# Fitting a minibinder to dCTP deaminase

The target is dCTP deaminase, an enzyme that converts dCTP to dUTP. Its site combines strands bearing aromatic and aliphatic side chains with a short helical stretch and several loops. The binder has 65 residues and meets this surface with two helices.

Target sequence: MTVLSQHDIQRSISKGNLGAVRNGKKLAVEPASMDLHIGDELKIPSATGTVVVDEEETYPDYYERSIEYSLKPGDFALAHTEEMVTIPPDMVGVLHGRSSVGRLGLFIHNAGFIDPGFRGQITLELFNASNHPIQLKEGMRACQLAIHELKTMPDSAYSDENGNKYSDQTGATPSRLYEDFQ

Starting binder sequence: MMTELERIQQETRENAEMIRGIIRQNLRDGVITPEQFEAQIAYVDRMNAEQLAGFAEGFELAGIQ

Modelled complex:
Amino acid sequence: MTVLSQHDIQRSISKGNLGAVRNGKKLAVEPASMDLHIGDELKIPSATGTVVVDEEETYPDYYERSIEYSLKPGDFALAHTEEMVTIPPDMVGVLHGRSSVGRLGLFIHNAGFIDPGFRGQITLELFNASNHPIQLKEGMRACQLAIHELKTMPDSAYSDENGNKYSDQTGATPSRLYEDFQ
Amino acid sequence: MMTELERIQQETRENAEMIRGIIRQNLRDGVITPEQFEAQIAYVDRMNAEQLAGFAEGFELAGIQ
Repeated sequence: MTVLSQHDIQRSISKGNLGAVRNGKKLAVEPASMDLHIGDELKIPSATGTVVVDEEETYPDYYERSIEYSLKPGDFALAHTEEMVTIPPDMVGVLHGRSSVGRLGLFIHNAGFIDPGFRGQITLELFNASNHPIQLKEGMRACQLAIHELKTMPDSAYSDENGNKYSDQTGATPSRLYEDFQ
Repeated sequence: MMTELERIQQETRENAEMIRGIIRQNLRDGVITPEQFEAQIAYVDRMNAEQLAGFAEGFELAGIQ
């Protein structure tokens, strides 16, 4: 199996089988990949005591701010992609970062991989490792999505509540790790 | 020369190393404490490992290199 060509990606988008929508408009496709952009909000965890991974009540609350809120040195925040991403059940997405953002000392993390059948906005984890405040802009490029056909089509796709924590999400989605202990 | 997986993983490791370099400089400059330094490096190391594993999983599911 190979990375889909721009023509194959465009054909899948035109049929509604594969897509990303930004502000109600379909995303421009580049060969083998497409850019994803940062949305309009940050979620900032409240300062609390120790997070105990199997105790839900110890998890932080999240404070919503505009994406233009200045992230201070050492700040952690959640953001989301502007795009609603739809991955067909016979494909997988691979996310990779952009070096120009890292040069500012901003560490943007994602899972690297998007399950077949996923539908939603991608959550981005931000860490300002620099010694200066960083102010982001809505719609700046955050990462790239490459699309690959699966070797074997799965019997079930990532799109429901059967163990899939983050399907059909909008906005940034905080961790639900405590569910793994229940 | 390099596979696509090797290319993406290398870029990801290089980005993490760039961030580690910034954190090391912040320690040398007294901007962060040794405790903050250790926590920040551990965070970057863990996140980098998770992302590299995610790439490998996605490529394995796709049957590609």

Every structure and outcome here is computed, and none comes from a measurement. All mutations are in the binder, and target residues are marked as such. Each mutant is built from, and compared with, the best design so far.

## The two helices and the surface around target Phe107

Problem: What happens on changing tyrosine 43 to valine, methionine 47 to tyrosine and glutamine 51 to valine?

Solution: A large loss is predicted, and the starting design stays. On helix 2, Tyr43 originally rests against target Phe76, Phe107 and Phe127, Met47 meets target Phe107 and His109, and Gln51 hydrogen-bonds to target Asn110. The mutant cannot be placed reliably. Valines would offer neither the aromatic ring nor the polar amide, but no single mutation can be blamed.

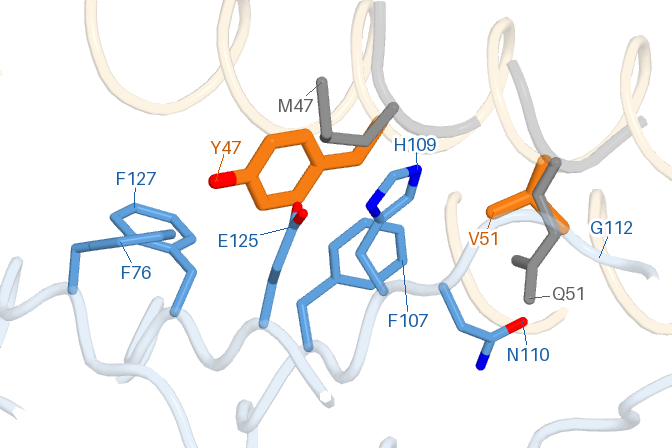
Methionine 47 to tyrosine and glutamine 51 to valine near target Phe107, His109 and Asn110, with old side chains gray, new ones orange and target residues blue. In every panel, a dashed line is a polar contact in that particular model; the description keeps to bonds found in a majority of the models.

Problem: How does isoleucine 19 to methionine fare?

Solution: It is predicted to bind far worse and is dropped. Ile19, on helix 1, lies against target Gly102, Gly105 and Phe107, whereas the mutant has no dependable binding arrangement. Both side chains are hydrophobic, so isoleucine's particular shape probably matters.

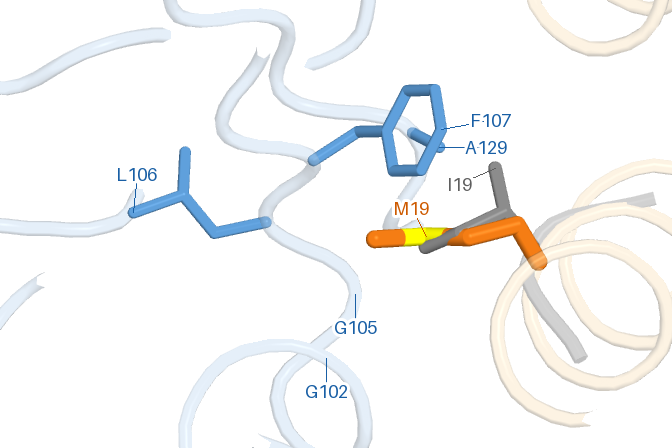
Isoleucine 19 to methionine beside target Gly102, Gly105 and Phe107.

Problem: What follows from isoleucine 22 to methionine, asparagine 48 to glutamine and phenylalanine 59 to glutamine?

Solution: The combination is computed to be unfavorable and is not kept. Met22 settles against target Gly105, which isoleucine only grazes. On helix 2, however, position 48 loses its faint contact with target Phe107, and position 59 leaves target Val94. Giving up that hydrophobic contact may outweigh anything methionine adds.

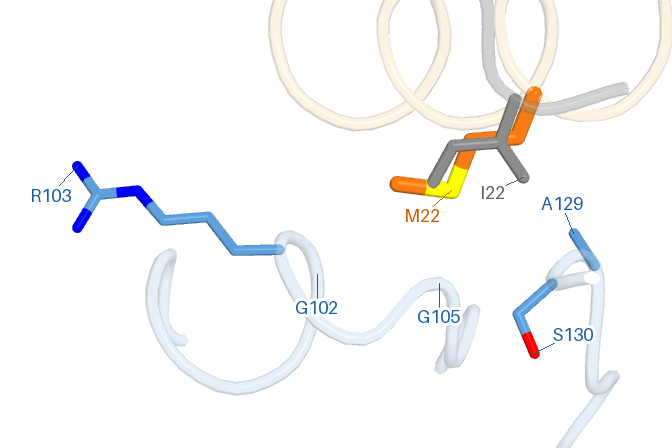
Isoleucine 22 to methionine near target Gly105 and Ala129.

Problem: What does isoleucine 22 to phenylalanine do on its own?

Solution: It brings a large predicted gain and becomes the best design so far. Ile22 only skims the surface, while Phe22 extends from helix 1 to target Arg103, Leu104, Gly105, Ala129 and Ser130. The broad ring appears to fill an underused space. Binder Ile23 also gains target Phe127, although Ile64 leaves target Met1.

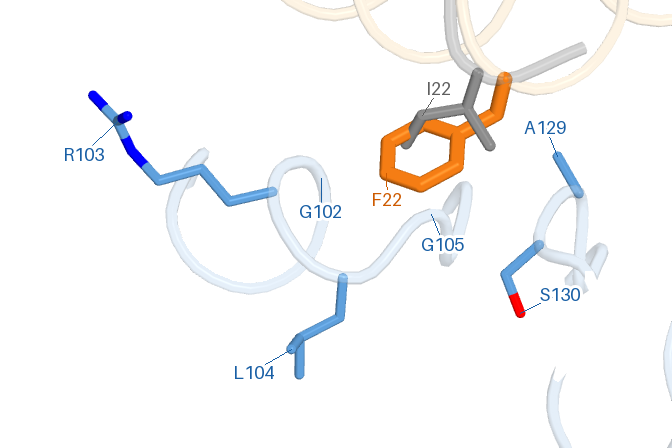
Isoleucine 22 to phenylalanine among target Arg103, Leu104, Gly105, Ala129 and Ser130.

## Along helix 2

Problem: What is the effect of methionine 47 to glutamate, glutamine 51 to leucine and leucine 61 to asparagine?

Solution: This mutant is computed to be strongly unfavorable and is discarded. Glu47 adds a hydrogen bond to target His109 but brings its negative charge near target Glu125. Leu51 touches target His109 in place of the hydrogen bond to target Asn110, and position 61 loses its backbone bond to target Lys151. Repulsion and lost bonds could both contribute.

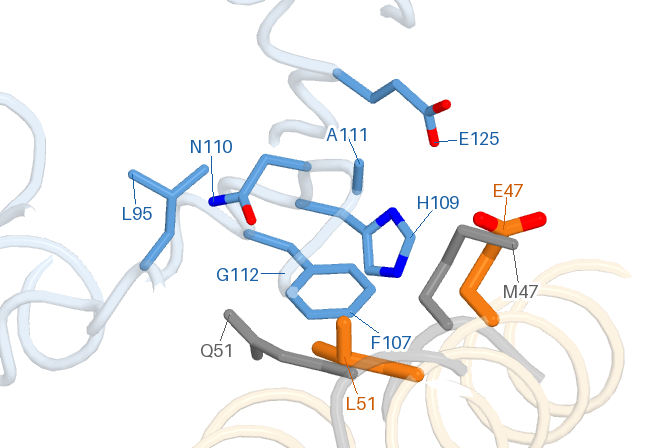
Methionine 47 to glutamate and glutamine 51 to leucine near target His109, Asn110 and Glu125.

Problem: How does the design respond to glutamate 57 to tyrosine?

Solution: Predicted binding is essentially unchanged, so Glu57 stays. Either residue lies against target Phe113. Tyrosine removes a negative charge near target Asp115, and binder Glu50 gains contact with target His109, yet neither brings a visible net benefit.

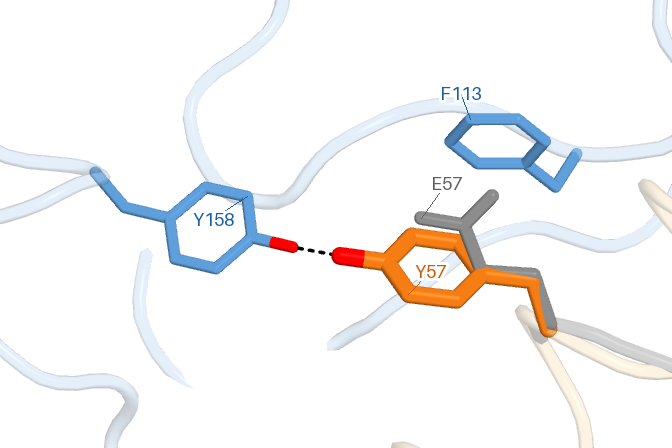
Glutamate 57 to tyrosine with target Phe113 and Tyr158.

Problem: What comes of glutamine 40 to methionine?

Solution: The predicted loss is large, and Gln40 stays. Both side chains contact target Phe127, and the only contact lost is a distant one, between binder Ile64 and target Thr2. The contacts do not explain so large an effect.

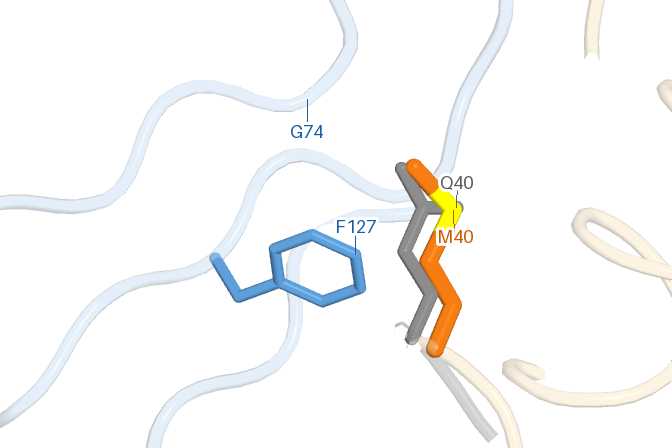
Glutamine 40 to methionine beside target Gly74 and Phe127.

## Helix 1 and the binder's C-terminal end

Problem: How do glutamate 4 to aspartate, isoleucine 19 to leucine and asparagine 26 to histidine act together?

Solution: The mutant is predicted to bind far worse and is set aside. Glu4 only brushes target His96, but Ile19 now nestles against target Gly102, Gly105, Leu106 and Phe107, and Asn26 hydrogen-bonds to the backbone of target Ala129. The mutant's placement is uncertain. Altered branching at 19 or a disturbed bond at 26 could be responsible.

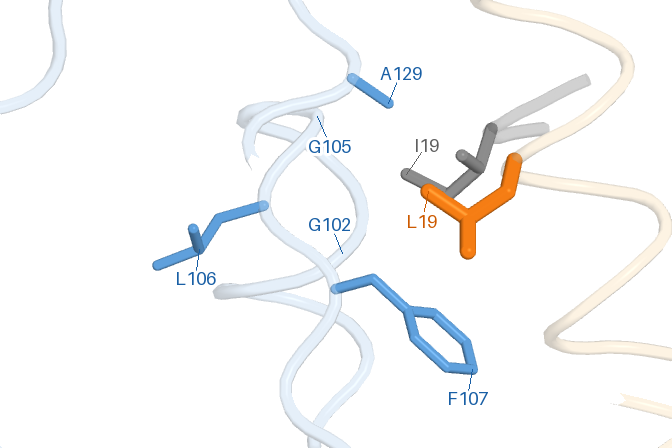
Isoleucine 19 to leucine near target Gly105, Leu106 and Phe107.

Problem: What about isoleucine 19 to serine, glutamine 51 to tyrosine and glutamate 57 to methionine?

Solution: These are computed to be highly unfavorable together, and none is kept. No trustworthy complex emerges. Small, polar serine probably cannot replace Ile19 against target Phe107, and tyrosine may not reproduce Gln51's bond to target Asn110. Whether Met57 retains target Phe113 is unknown.

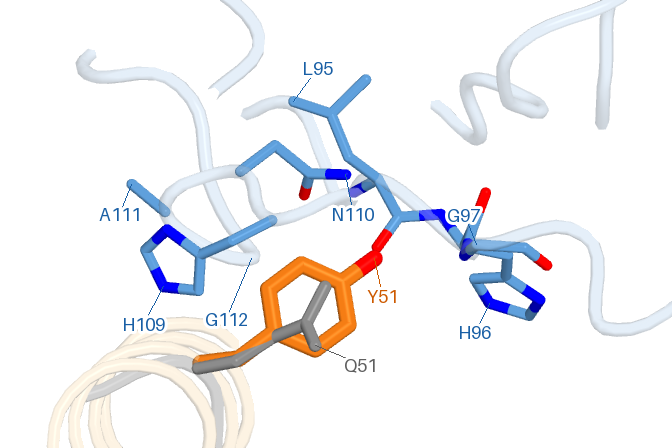
Glutamine 51 to tyrosine, overlaid on the earlier design's pose, near target His109 and Asn110.

Problem: What results from alanine 62 to leucine?

Solution: A large predicted loss leaves Ala62 in place. At the end of helix 2, alanine touches target His148, whereas leucine reaches target Val92 and Leu150. Binder Leu61 loses its backbone bond to target Lys151, and Glu57 and Ile64 lose target Phe113 and Thr2, respectively. The added bulk seems to displace this end of the binder.

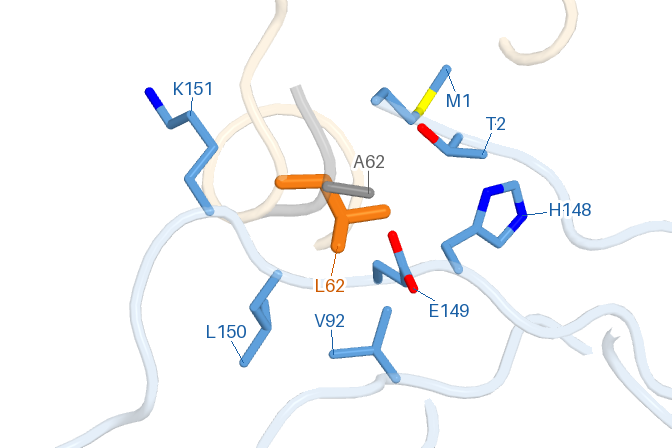
Alanine 62 to leucine among target Val92, His148, Leu150 and Lys151.

Problem: How does phenylalanine 22 to asparagine compare?

Solution: It is predicted to bind far worse, so Phe22 remains. Of the ring's partners, Asn22 keeps only target Ala129. A short polar side chain apparently leaves the space underfilled, and a new contact between binder Leu61 and target Phe113 does not compensate.

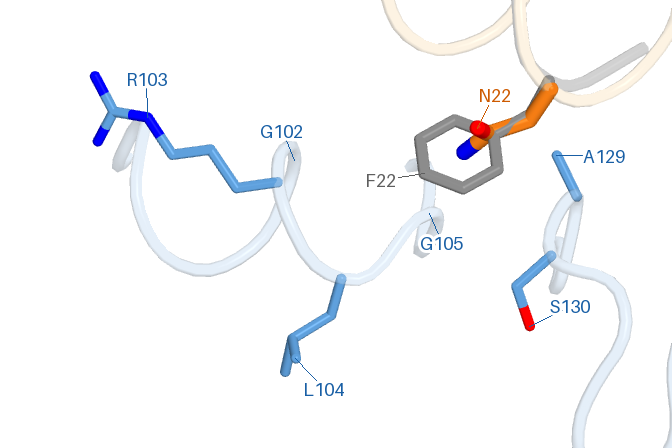
Phenylalanine 22 to asparagine near target Arg103, Gly105 and Ala129.

Problem: What happens with methionine 47 to serine, phenylalanine 55 to isoleucine and glycine 63 to tryptophan?

Solution: The set is computed to be favorable, and all three join Phe22 in the best design so far. Ser47 preserves the contacts with target Phe107 and His109, including the backbone hydrogen bond. Ile55 keeps target Val94 and Gly112 but loses Leu95. In the terminal loop, Trp63 lies against target Thr2 and Lys151, where glycine hardly reaches the lysine.

Elsewhere, binder Tyr43 gains a hydrogen bond to target Glu125 and Leu61 meets target Phe113, while Val44 and Ile64 lose target Phe127 and Thr2, respectively. The tryptophan's surface and the new bond are plausible contributors, but the mutations' effects cannot be separated.

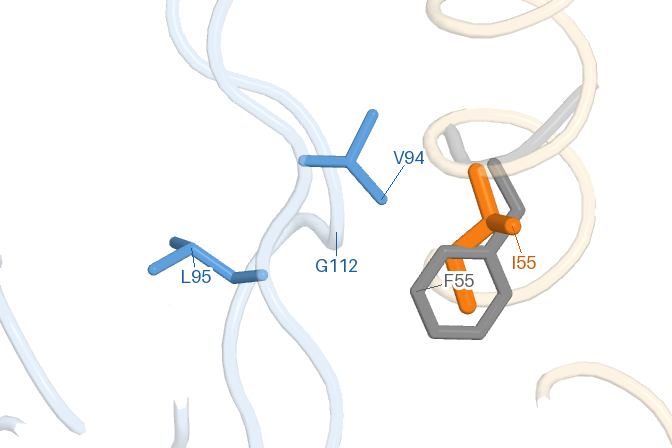
Phenylalanine 55 to isoleucine beside target Val94, Leu95 and Gly112.

## The target's short helix and neighboring loops

Problem: What is the outcome of asparagine 15 to glutamine, phenylalanine 22 to tyrosine and glycine 54 to phenylalanine?

Solution: The predicted loss is large, and the mutant is dropped. Gln15 gains hydrogen bonds to the backbone of target Gly97 and Arg98, Tyr22 keeps the ring's contacts and bonds to the backbone of target Arg103, and Phe54 covers target Ala111 to Phe113. However, binder Tyr43 leaves target Phe76, and Ser47 and Gln51 lose their bonds to target His109 and Asn110. The extra bulk may shift helix 2 off its existing contacts.

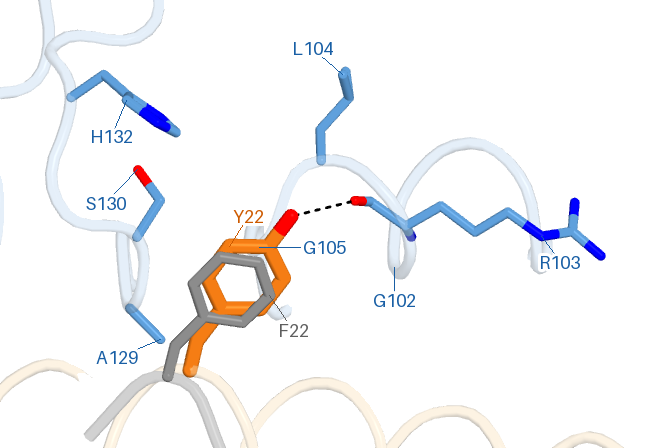
Phenylalanine 22 to tyrosine near target Arg103, Ser130 and His132.

Problem: Where does phenylalanine 22 to methionine lead?

Solution: It is computed to be unfavorable, and Phe22 stays. Methionine holds target Arg103, Leu104 and Gly105 but not Ala129 or Ser130, although binder Ile19 picks up that alanine. The flexible chain seems less able than the ring to span both sides.

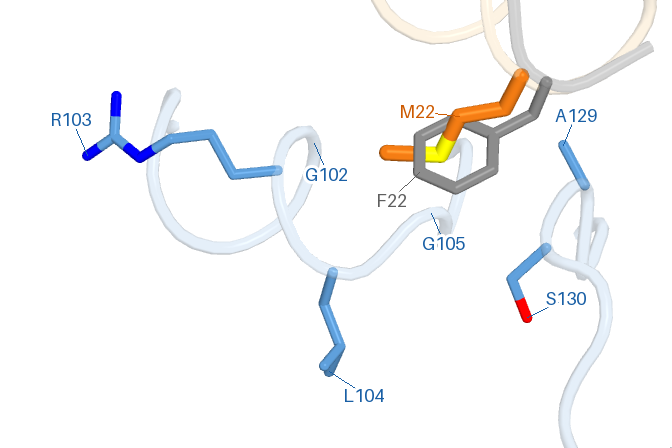
Phenylalanine 22 to methionine with target Arg103, Leu104, Ala129 and Ser130.

Problem: What do glutamate 14 to arginine, isoleucine 19 to valine and phenylalanine 59 to leucine produce?

Solution: They give a large predicted loss and are not carried forward. Position 14 has no lasting target contact either way, and Leu59 retains target Val94 and His148. Val19 keeps target Phe107 but loses Gly105 and Leu106, while binder Asn15 and Met18 gain target Ser99. The shortened side chain at 19 is a likely cause, though it is not tested alone.

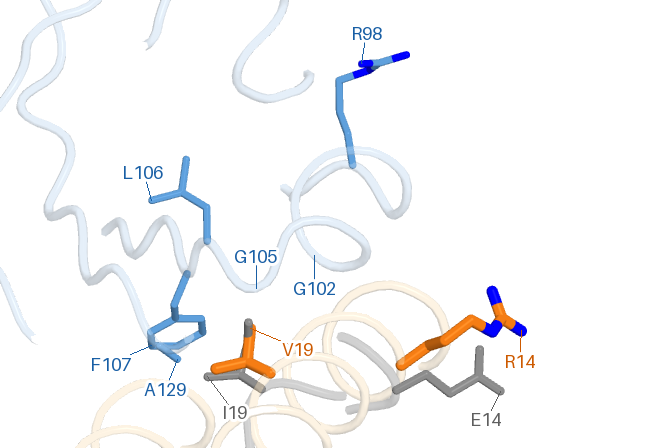
Isoleucine 19 to valine and glutamate 14 to arginine with target Arg98, Gly105 and Phe107.

Problem: How do isoleucine 19 to leucine, phenylalanine 22 to methionine and phenylalanine 59 to valine fare?

Solution: Predicted binding is far worse, and the best design so far stands. The original residues cover target Arg103 to Phe107, Ala129 and Ser130 from helix 1, and target Val94 and His148 from helix 2. The mutant has no reliable modelled position, suggesting that hydrophobicity cannot substitute for shape.

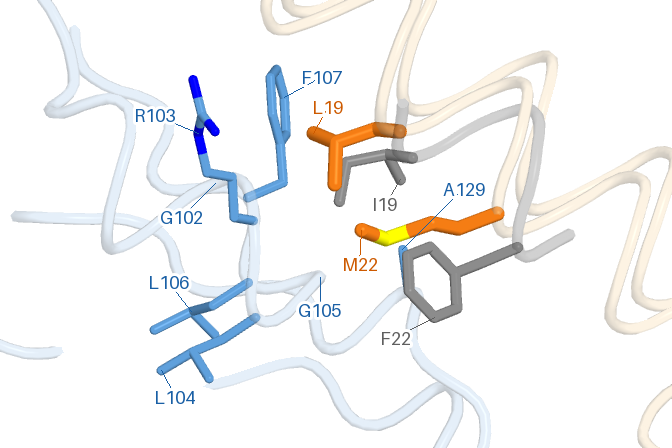
Phenylalanine 22 to methionine and isoleucine 19 to leucine near target Gly105, Phe107 and Ala129.

Problem: What does serine 47 to glutamate do?

Solution: It is predicted to bind worse, so Ser47 stays. Glu47 again adds a hydrogen bond to target His109 while approaching target Glu125, which loses its bond to binder Tyr43. New contacts between binder Trp63 and target Glu149 do not offset this. Charge repulsion would fit both mutants carrying Glu47.

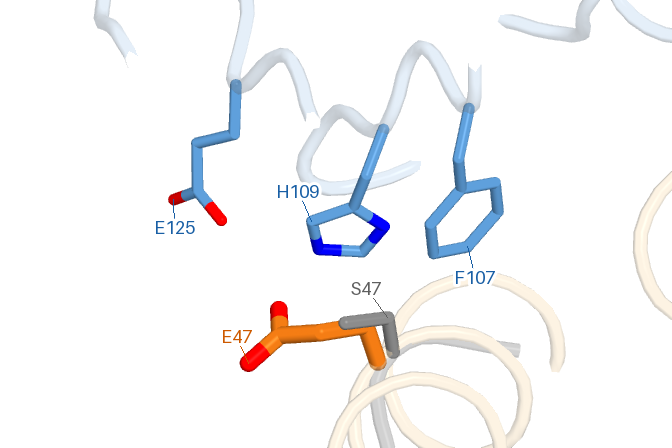
Serine 47 to glutamate beside target Phe107, His109 and Glu125.

Problem: What follows from glutamate 11 to threonine?

Solution: A loss is predicted, and Glu11 is retained. From helix 1, glutamate lies along target Gly97 and Arg98 and hydrogen-bonds to the glycine's backbone. Threonine only grazes that glycine, probably because it is too short.

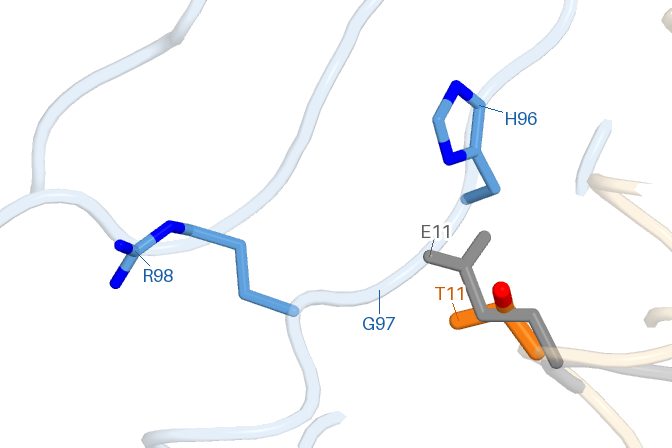
Glutamate 11 to threonine near target His96, Gly97 and Arg98.

## The whole interface

The best design overall carries isoleucine 22 to phenylalanine, methionine 47 to serine, phenylalanine 55 to isoleucine and glycine 63 to tryptophan. It is predicted to bind far better than the start, with a confidently modelled interface.

Final binder sequence: MMTELERIQQETRENAEMIRGFIRQNLRDGVITPEQFEAQIAYVDRSNAEQLAGIAEGFELAWIQ

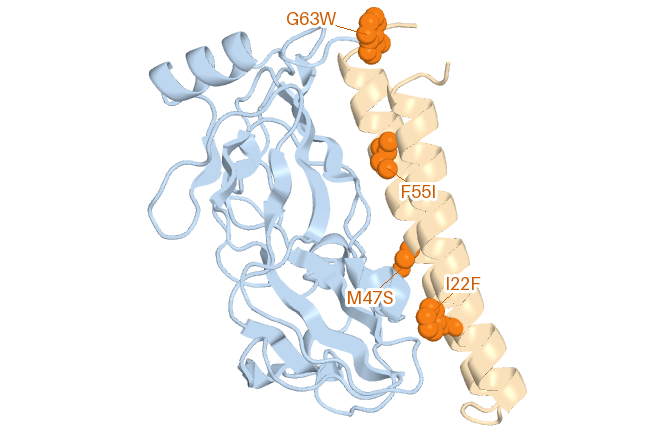
The final complex, with the target pale blue, the binder pale orange and side chains that differ from the start as orange spheres.

On helix 1, the predictions favor phenylalanine at 22, bridging the target's Arg103 to Gly105 stretch and its Ala129 loop, and isoleucine at 19 against target Phe107. They also favor glutamate's reach at 11.

On helix 2, they favor glutamine over methionine at 40 and a small residue at 62. The best model keeps aromatic Tyr43 among the target's phenylalanines, uncharged Ser47 and polar Gln51 at target His109 and Asn110, and hydrophobic residues at 55 and 59 over target Val94. Ser47, Ile55 and the loop's Trp63 are supported as a gain only together.

The predictions argue against negative charge near target Glu125, smaller side chains at 22, replacing Ile19, and added bulk that costs existing hydrogen bonds to target His109, Asn110 or Lys151.